Mutations in a nanobody against a WYL domain-containing protein

The starting design is a 116-residue nanobody, modelled against a WYL domain-containing protein from Alphaproteobacteria with its CDR loops and part of its framework lying across the target's strands.

Target sequence: MGAMEPALLPAFETAFLQQLHLRFQYCDAKGGVTSRIVEPQAMLILPPLWYLVAWDPARKDFRHFRMDRIKKPDYIQNTTFRRRHVPFEDNVRPVRDLPR

Starting design: QVQLVESGGGLVQPGGRLRLSCAASGFTSSSITMQWYRQSPGTERELVAAIDMDDGDADYGDSVKGRFTISRDNAKTTVYLEMNSLKPEDTATYYCSALHGFKLYWGRGTQVTVSS

Backbone model:
Amino acid sequence: MGAMEPALLPAFETAFLQQLHLRFQYCDAKGGVTSRIVEPQAMLILPPLWYLVAWDPARKDFRHFRMDRIKKPDYIQNTTFRRRHVPFEDNVRPVRDLPR
Amino acid sequence: QVQLVESGGGLVQPGGRLRLSCAASGFTSSSITMQWYRQSPGTERELVAAIDMDDGDADYGDSVKGRFTISRDNAKTTVYLEMNSLKPEDTATYYCSALHGFKLYWGRGTQVTVSS
Repeated sequence: MGAMEPALLPAFETAFLQQLHLRFQYCDAKGGVTSRIVEPQAMLILPPLWYLVAWDPARKDFRHFRMDRIKKPDYIQNTTFRRRHVPFEDNVRPVRDLPR
Repeated sequence: QVQLVESGGGLVQPGGRLRLSCAASGFTSSSITMQWYRQSPGTERELVAAIDMDDGDADYGDSVKGRFTISRDNAKTTVYLEMNSLKPEDTATYYCSALHGFKLYWGRGTQVTVSS
């Protein structure tokens, strides 16, 4: 498992708190790179894996992105979304509990 | 009711093969990430493999890379773990796990024993 980019947690936090879309490049296990635009909702920690839980508007469903595969994270200023209800479970962490 | 049912565990000699299955039911969408974890008594739970059910993106724990293959059958909402070149160190209870929405689900586990 790879290291998380230092910019990811700040970008995720800002996008989540300001209800902005998060944009990033996603690197799959085969080295393929795709661009993603999502509504960030939570982190889910299942050691050693860390997942960004986000609503994917294009697919109209939640997605789980490996946080160590997210590159060049950034937020998009001129779009907003509604926060979705996130029940807390042992492995779900709110934004405030994310490591720095 | 969400259920995860593992099968295919058993006793096998070193160098042998097994195929585990995990059938998932009760989910309301196909946006699911599924994993296999394993645990031996006195050790911490270890990631074996994970697969995204939407795009088939898969990853493996370092100790099993090249020997184990995870695959999916979306029509049945089932994942498989093909285990080749089994070693005594692979002896463990193997647990299926699923992420759907914000929830993490676990199966009961299936025992794999690799012994001479």

Residues are numbered sequentially along each chain, not by an antibody scheme. All structures and effects come from computation, and none has been confirmed by experiment.

The binder's CDR2 is acidic, with Asp52, Asp54, Asp57 and Asp59 facing the target's Arg63, Arg66 and Arg69. In CDR3, Leu99 and Phe102 rest on largely nonpolar surface, and the Gly101 backbone hydrogen-bonds to target His64. Framework residues Tyr37, Leu47 and Trp106 cover the target's Leu46 to Leu49 stretch. Each mutant is built on and compared with the reference, the best design so far.

With Asp54Pro, the binder is expected to bind about as tightly. This CDR2 position trades a salt bridge with target Arg63 for packing against it, and binder Ser31 and Tyr37 each lose a hydrogen bond. The bridge seems dispensable, and the starting design remains the reference.

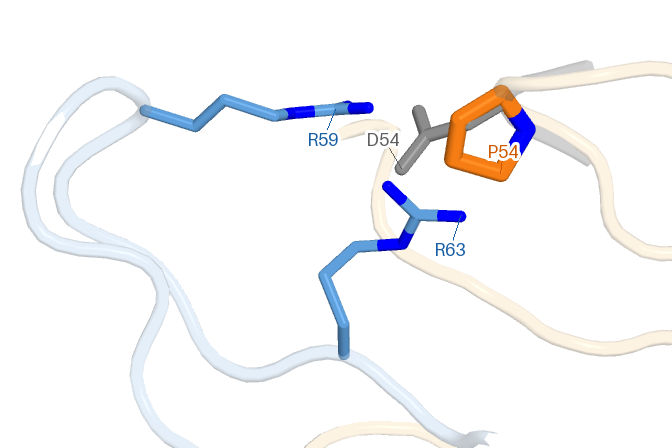
Asp54Pro beside target Arg59 and Arg63, with the old side chain gray, the new one orange and target residues blue. Here and below, any dashes link polar atoms that lie close in one sampled model; the discussion ignores those that don't recur across predictions.

Phe102Leu appears to have little effect on predicted binding. The CDR3 phenylalanine touches target Gln41, Ala42, Val53, Phe62, Val86 and Pro87; leucine keeps Ala42 and Val86 and adds Leu44 and Val92. This greasy patch apparently accepts more than one hydrophobic shape. The mutation is not kept.

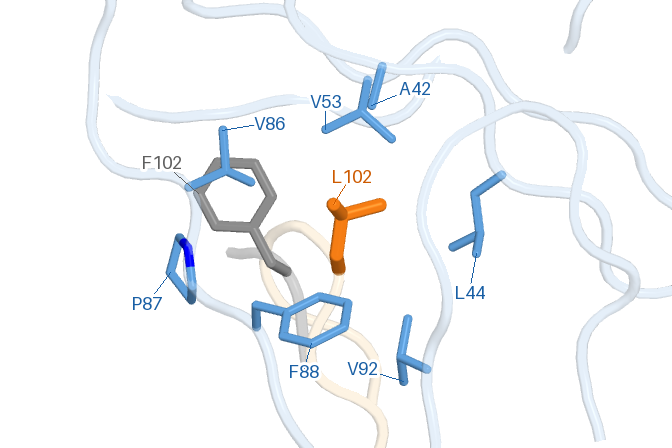
Phe102Leu among target Ala42, Leu44, Val53, Val86, Pro87 and Val92.

Leu99Tyr + Lys103Arg leaves the modelled complex about as stable. Tyr99 gives up target Tyr51 but reaches Leu46 and Val92 and hydrogen-bonds to His64, while Arg103 lies against target Glu89, which the lysine only grazes. The binder takes a different pose with no net benefit, so the reference stands.

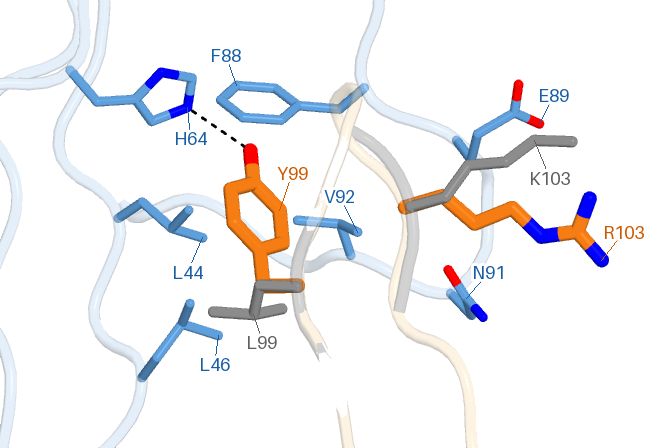
Leu99Tyr + Lys103Arg near target Leu44, Leu46, His64 and Glu89, with the old binder laid onto the new pose.

With Thr33Glu + Phe102Trp, the binder is expected to bind more tightly. In CDR1, threonine simply leans on target Tyr51, whereas glutamate also hydrogen-bonds to it and forms a salt bridge with Arg66. Trp102 keeps target Phe62, Val86 and Pro87 and extends to Asp90 and Asn91, bonding to the latter through its backbone. The pose shifts: binder Gln35 gains a hydrogen bond to Tyr51, and Asp52 and Asp54 let go of Arg63. Either mutation could be responsible, and both enter the reference.

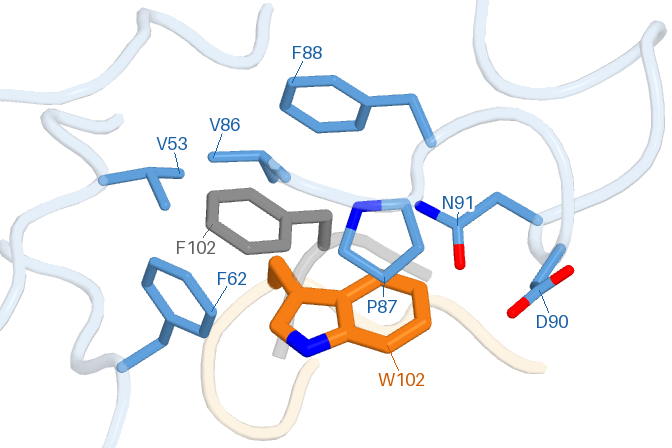
Phe102Trp with target Phe62, Val86, Pro87, Asp90 and Asn91.

Asp57Phe appears to improve predicted binding. The CDR2 aspartate touches target Ala29 and pairs with Arg69; phenylalanine gives up the charge pair and lies across Asp28, Ala29 and Arg69. A ring may suit this spot because it can cover the arginine without putting a negative charge near Asp28. Binder Arg45 also gains a hydrogen bond to the backbone of target Pro99. Phe57 is carried forward.

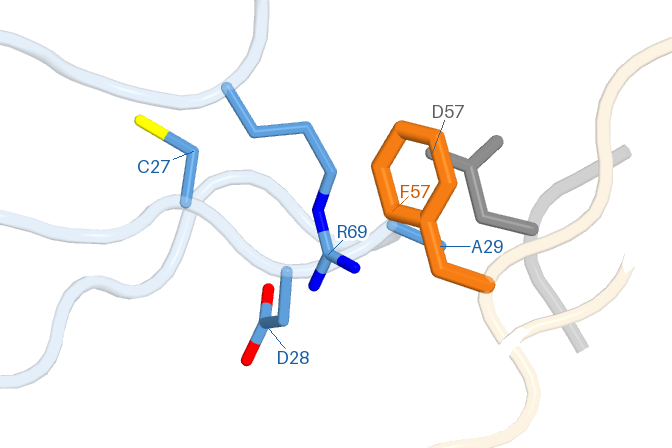
Asp57Phe with target Cys27, Asp28, Ala29 and Arg69.

Phe57Asp + Gly101Pro strongly destabilizes the modelled complex. Asp57 recovers its salt bridge with target Arg69, while binder Asp52 loses its own. Pro101 presses on target Phe62, Arg63 and His64 but lacks glycine's backbone hydrogen bond to His64. Undoing the previous gain probably explains part of the drop, and proline, which has no amide hydrogen and restricts the backbone, may add to it. Both are discarded.

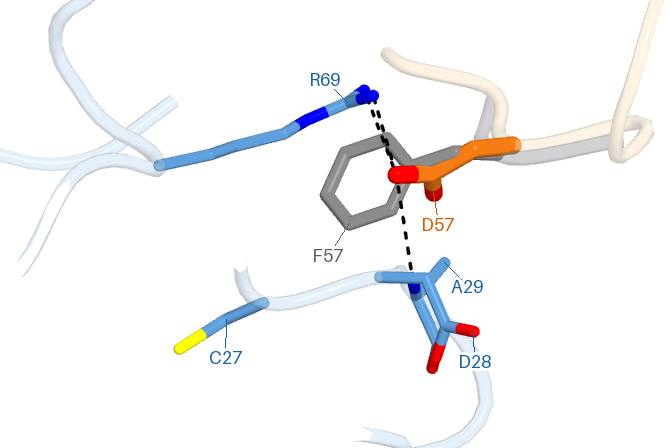
Phe57Asp with target Cys27, Asp28, Ala29 and Arg69.

With Glu33Tyr + Leu104Gln, the binder is expected to bind far less tightly. Tyr33 still touches target Tyr51 and Arg66, but the salt bridge and the hydrogen bonds to Tyr51 and His64 disappear. In CDR3, Gln104 sets a polar group against target Leu46 in place of leucine, and binder Tyr37 loses its hold on Leu46 and Pro47. Both changes look like poor chemical matches, though their effects cannot be separated. Neither is kept.

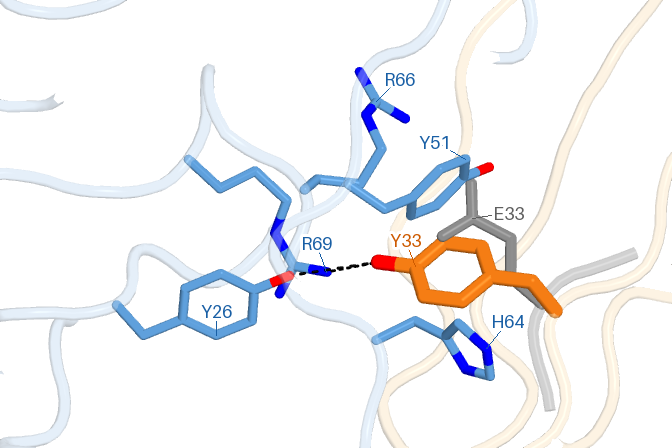
Glu33Tyr with target Tyr51, His64, Arg66 and Arg69.

Ile32Leu + Leu104Met appears to make little difference to predicted binding. CDR1 position 32 only brushes target His64 either way. Met104 keeps the contact with target Leu46 and adds packing and a backbone hydrogen bond to Asn91, while binder Arg45 loses its bond. A flexible hydrophobe seems tolerated here, but the reference is unchanged.

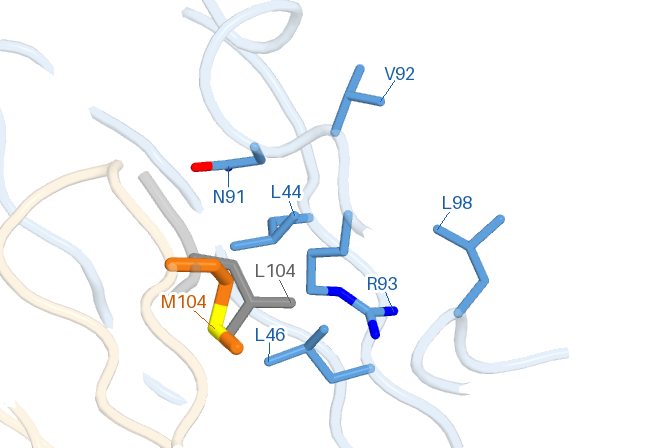
Leu104Met with target Leu44, Leu46, Asn91 and Val92.

Ser29Arg leaves the modelled complex about as stable. In the reference this CDR1 serine hardly reaches target Asp61, whereas arginine forms a salt bridge with it. Perhaps the pair sits too near the edge of the interface to outweigh the cost of ordering a long side chain. Ser29 stays.

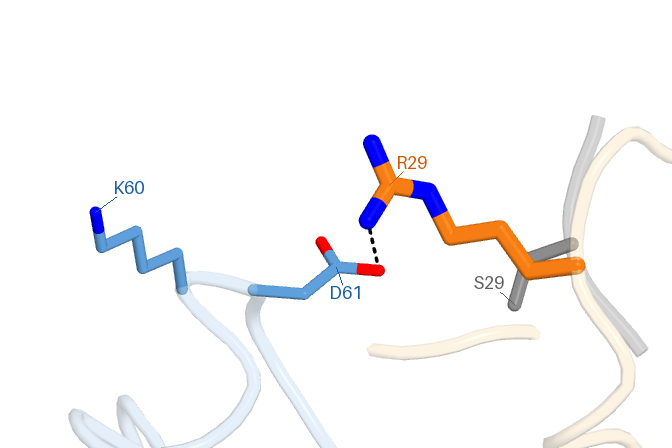
Ser29Arg beside target Lys60 and Asp61.

With Leu99Thr, the binder is expected to bind about as tightly. Leucine rests on target Leu44, Tyr51 and His64; threonine keeps Leu44 and hydrogen-bonds to His64. Together with the earlier tyrosine mutant, this suggests a position tolerant of both size and polarity. Leu99 is retained.

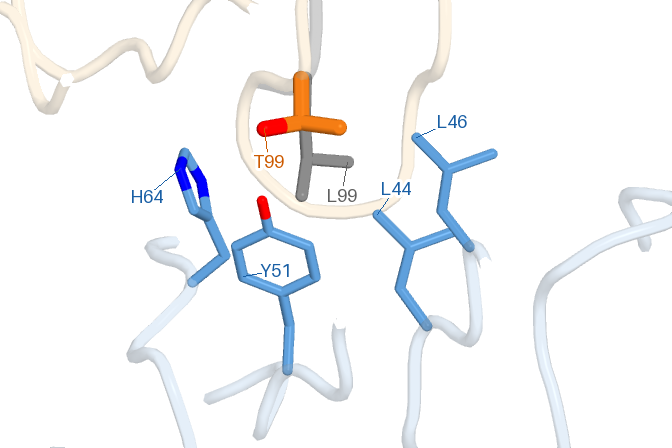
Leu99Thr with target Leu44, Leu46, Tyr51 and His64.

Ser31Asp + Leu104Phe appears to improve predicted binding. In CDR1, Asp31 turns a hydrogen bond with target Arg63 into a salt bridge. Where leucine touches only target Leu46, Phe104 spreads over Leu44, Leu46, Tyr51 and Asn91, with a backbone hydrogen bond to Asn91. Methionine makes that bond too without a gain, so the broader ring or the new charge pair is the likelier cause. Both mutations join the reference.

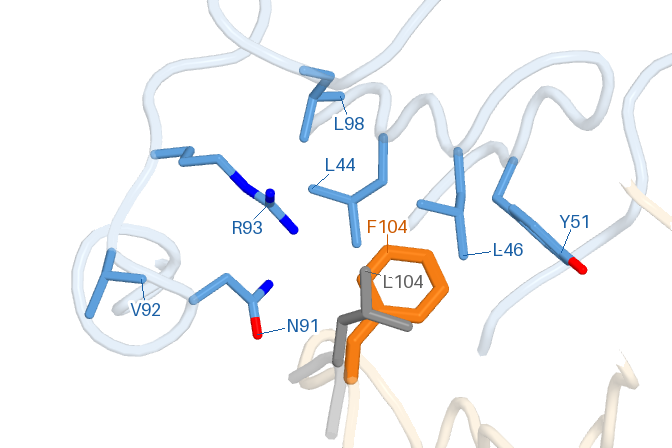
Leu104Phe with target Leu44, Leu46, Tyr51 and Asn91.

Asp59His destabilizes the modelled complex. The CDR2 aspartate forms a salt bridge with target Arg66 and hydrogen-bonds to the Met1 backbone, while histidine merely touches Arg66. Those bonds evidently outweigh any repulsion between the aspartate and nearby target Asp68, and Asp59 stays.

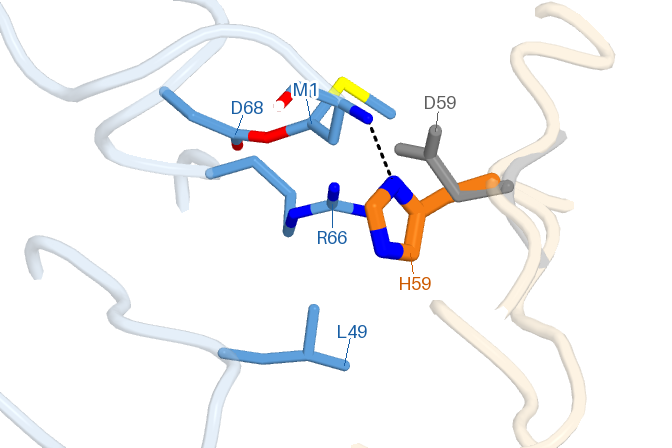
Asp59His with target Met1, Leu49, Arg66 and Asp68.

With Asp55Glu + Gly101Leu, the binder is expected to bind far less tightly. In CDR2, Glu55 preserves the salt bridge to target Arg69 but now touches the like-charged Asp28. Leu101 loses the backbone bond to target His64 and finds no lasting contact. As with proline, replacing the glycine accompanies a large drop, though again alongside another mutation. The pair is dropped.

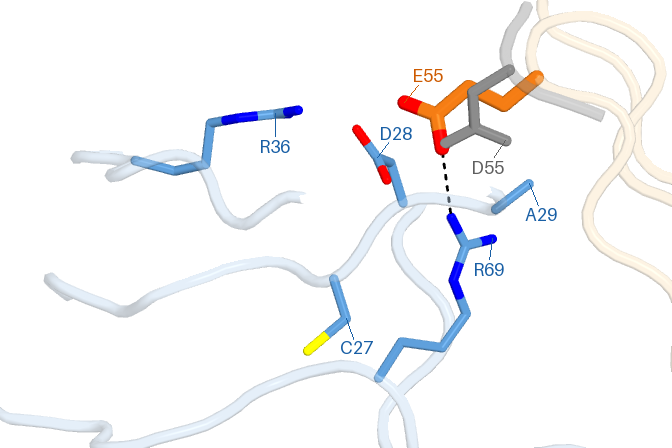
Asp55Glu with target Asp28, Ala29, Arg36 and Arg69.

Phe57Tyr appears to have little effect on predicted binding. Tyrosine covers target Asp28, Ala29 and Arg69 just as phenylalanine does, and its hydroxyl finds no partner. The ring seems to be what counts, and Phe57 remains.

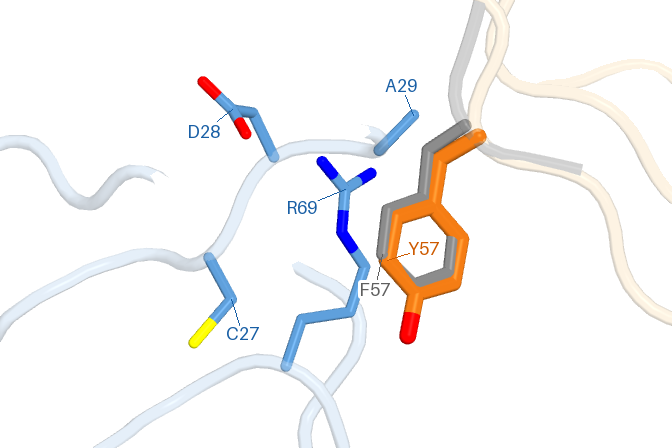
Phe57Tyr with target Cys27, Asp28, Ala29 and Arg69.

Asp55Thr strongly destabilizes the modelled complex. The salt bridge to target Arg69 vanishes and threonine makes no consistent contact. New packing by binder Gln35, Trp102 and Phe104 does not compensate. Because the mutation is made alone, it is good evidence for keeping Asp55, probably for its charge and, given the glutamate mutant, possibly its short length.

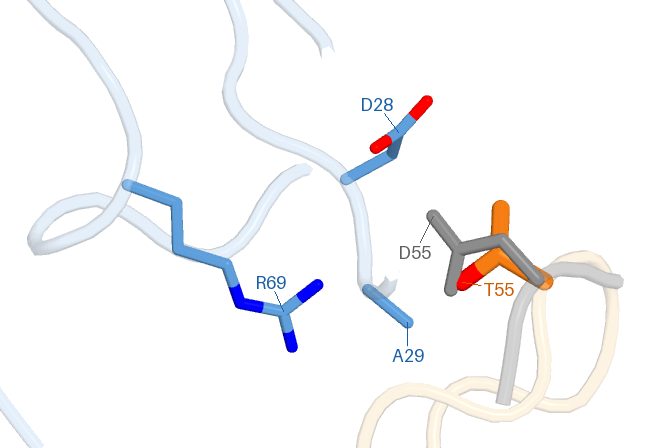
Asp55Thr with target Asp28, Ala29 and Arg69.

With Asp52Thr + Phe57Ser, the binder is expected to bind less tightly. Thr52 reduces a salt bridge with target Arg69 to a hydrogen bond, and Ser57 contacts only Ala29, leaving Asp28 and Arg69 without the ring. Binder Glu33 also loses its bonds to target Tyr51 and Arg66, so the disturbance seems to spread beyond CDR2. Neither mutation is kept.

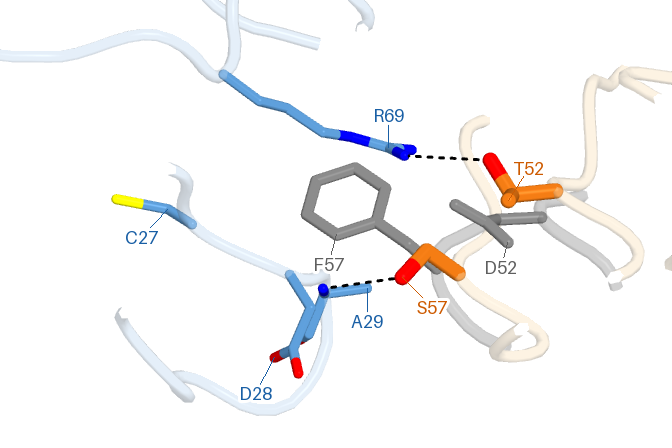
Asp52Thr + Phe57Ser with target Cys27, Asp28, Ala29 and Arg69.

Ile32Val appears to leave predicted binding essentially unchanged. Like isoleucine and leucine, valine scarcely meets target His64, so this side chain probably contributes little to the interface. Ile32 stays.

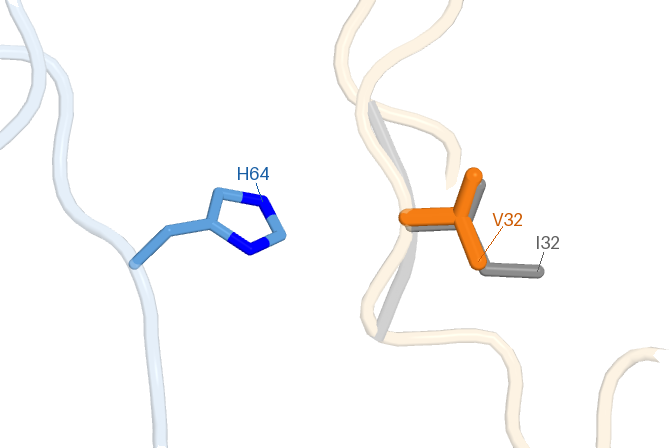
Ile32Val beside target His64.

The best design overall carries Ser31Asp + Thr33Glu + Asp57Phe + Phe102Trp + Leu104Phe. It is predicted to bind far better than the starting design, with a confidently modelled interface.

Final design: QVQLVESGGGLVQPGGRLRLSCAASGFTSSDIEMQWYRQSPGTERELVAAIDMDDGFADYGDSVKGRFTISRDNAKTTVYLEMNSLKPEDTATYYCSALHGWKFYWGRGTQVTVSS

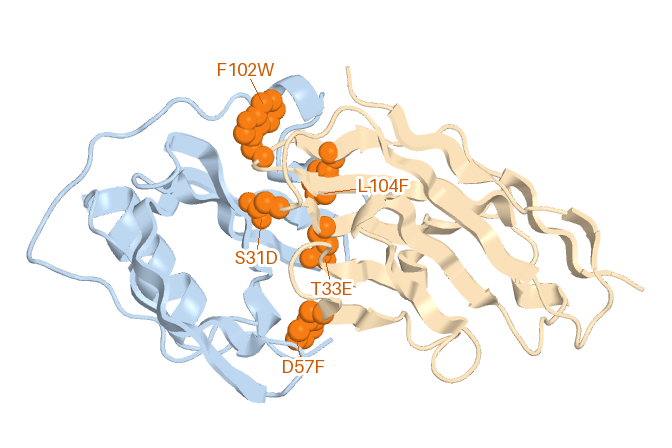
The final complex, with the target pale blue, the binder pale orange and the side chains that differ from the start as orange spheres.

For this target, the predictions favor acidic side chains facing its arginines: binder Asp31 at Arg63, Glu33 and Asp59 at Arg66, and Asp52 and Asp55 at Arg69. Asp55 and Asp59 have the most direct support, each having been replaced alone. Position 57 does better with an aromatic ring, phenylalanine or tyrosine, over target Asp28, Ala29 and Arg69.

On the nonpolar side, the predictions favor large aromatics in CDR3, although each arrives with a partner mutation: Trp102 on target Val53, Phe62, Val86 and Pro87, and Phe104 on Leu44, Leu46 and Tyr51. Binder Gly101 is best left to make its backbone bond to His64, and framework Tyr37, Leu47 and Trp106, never mutated, keep covering the target's Leu46 to Leu49 stretch. Binder positions 29, 32, 54 and 99 tolerate the changes tried without gaining from them. The predictions argue against neutralizing Asp55 or Asp59 and, less directly, against replacing Gly101 or Glu33, shrinking position 57, or putting a polar side chain at 104.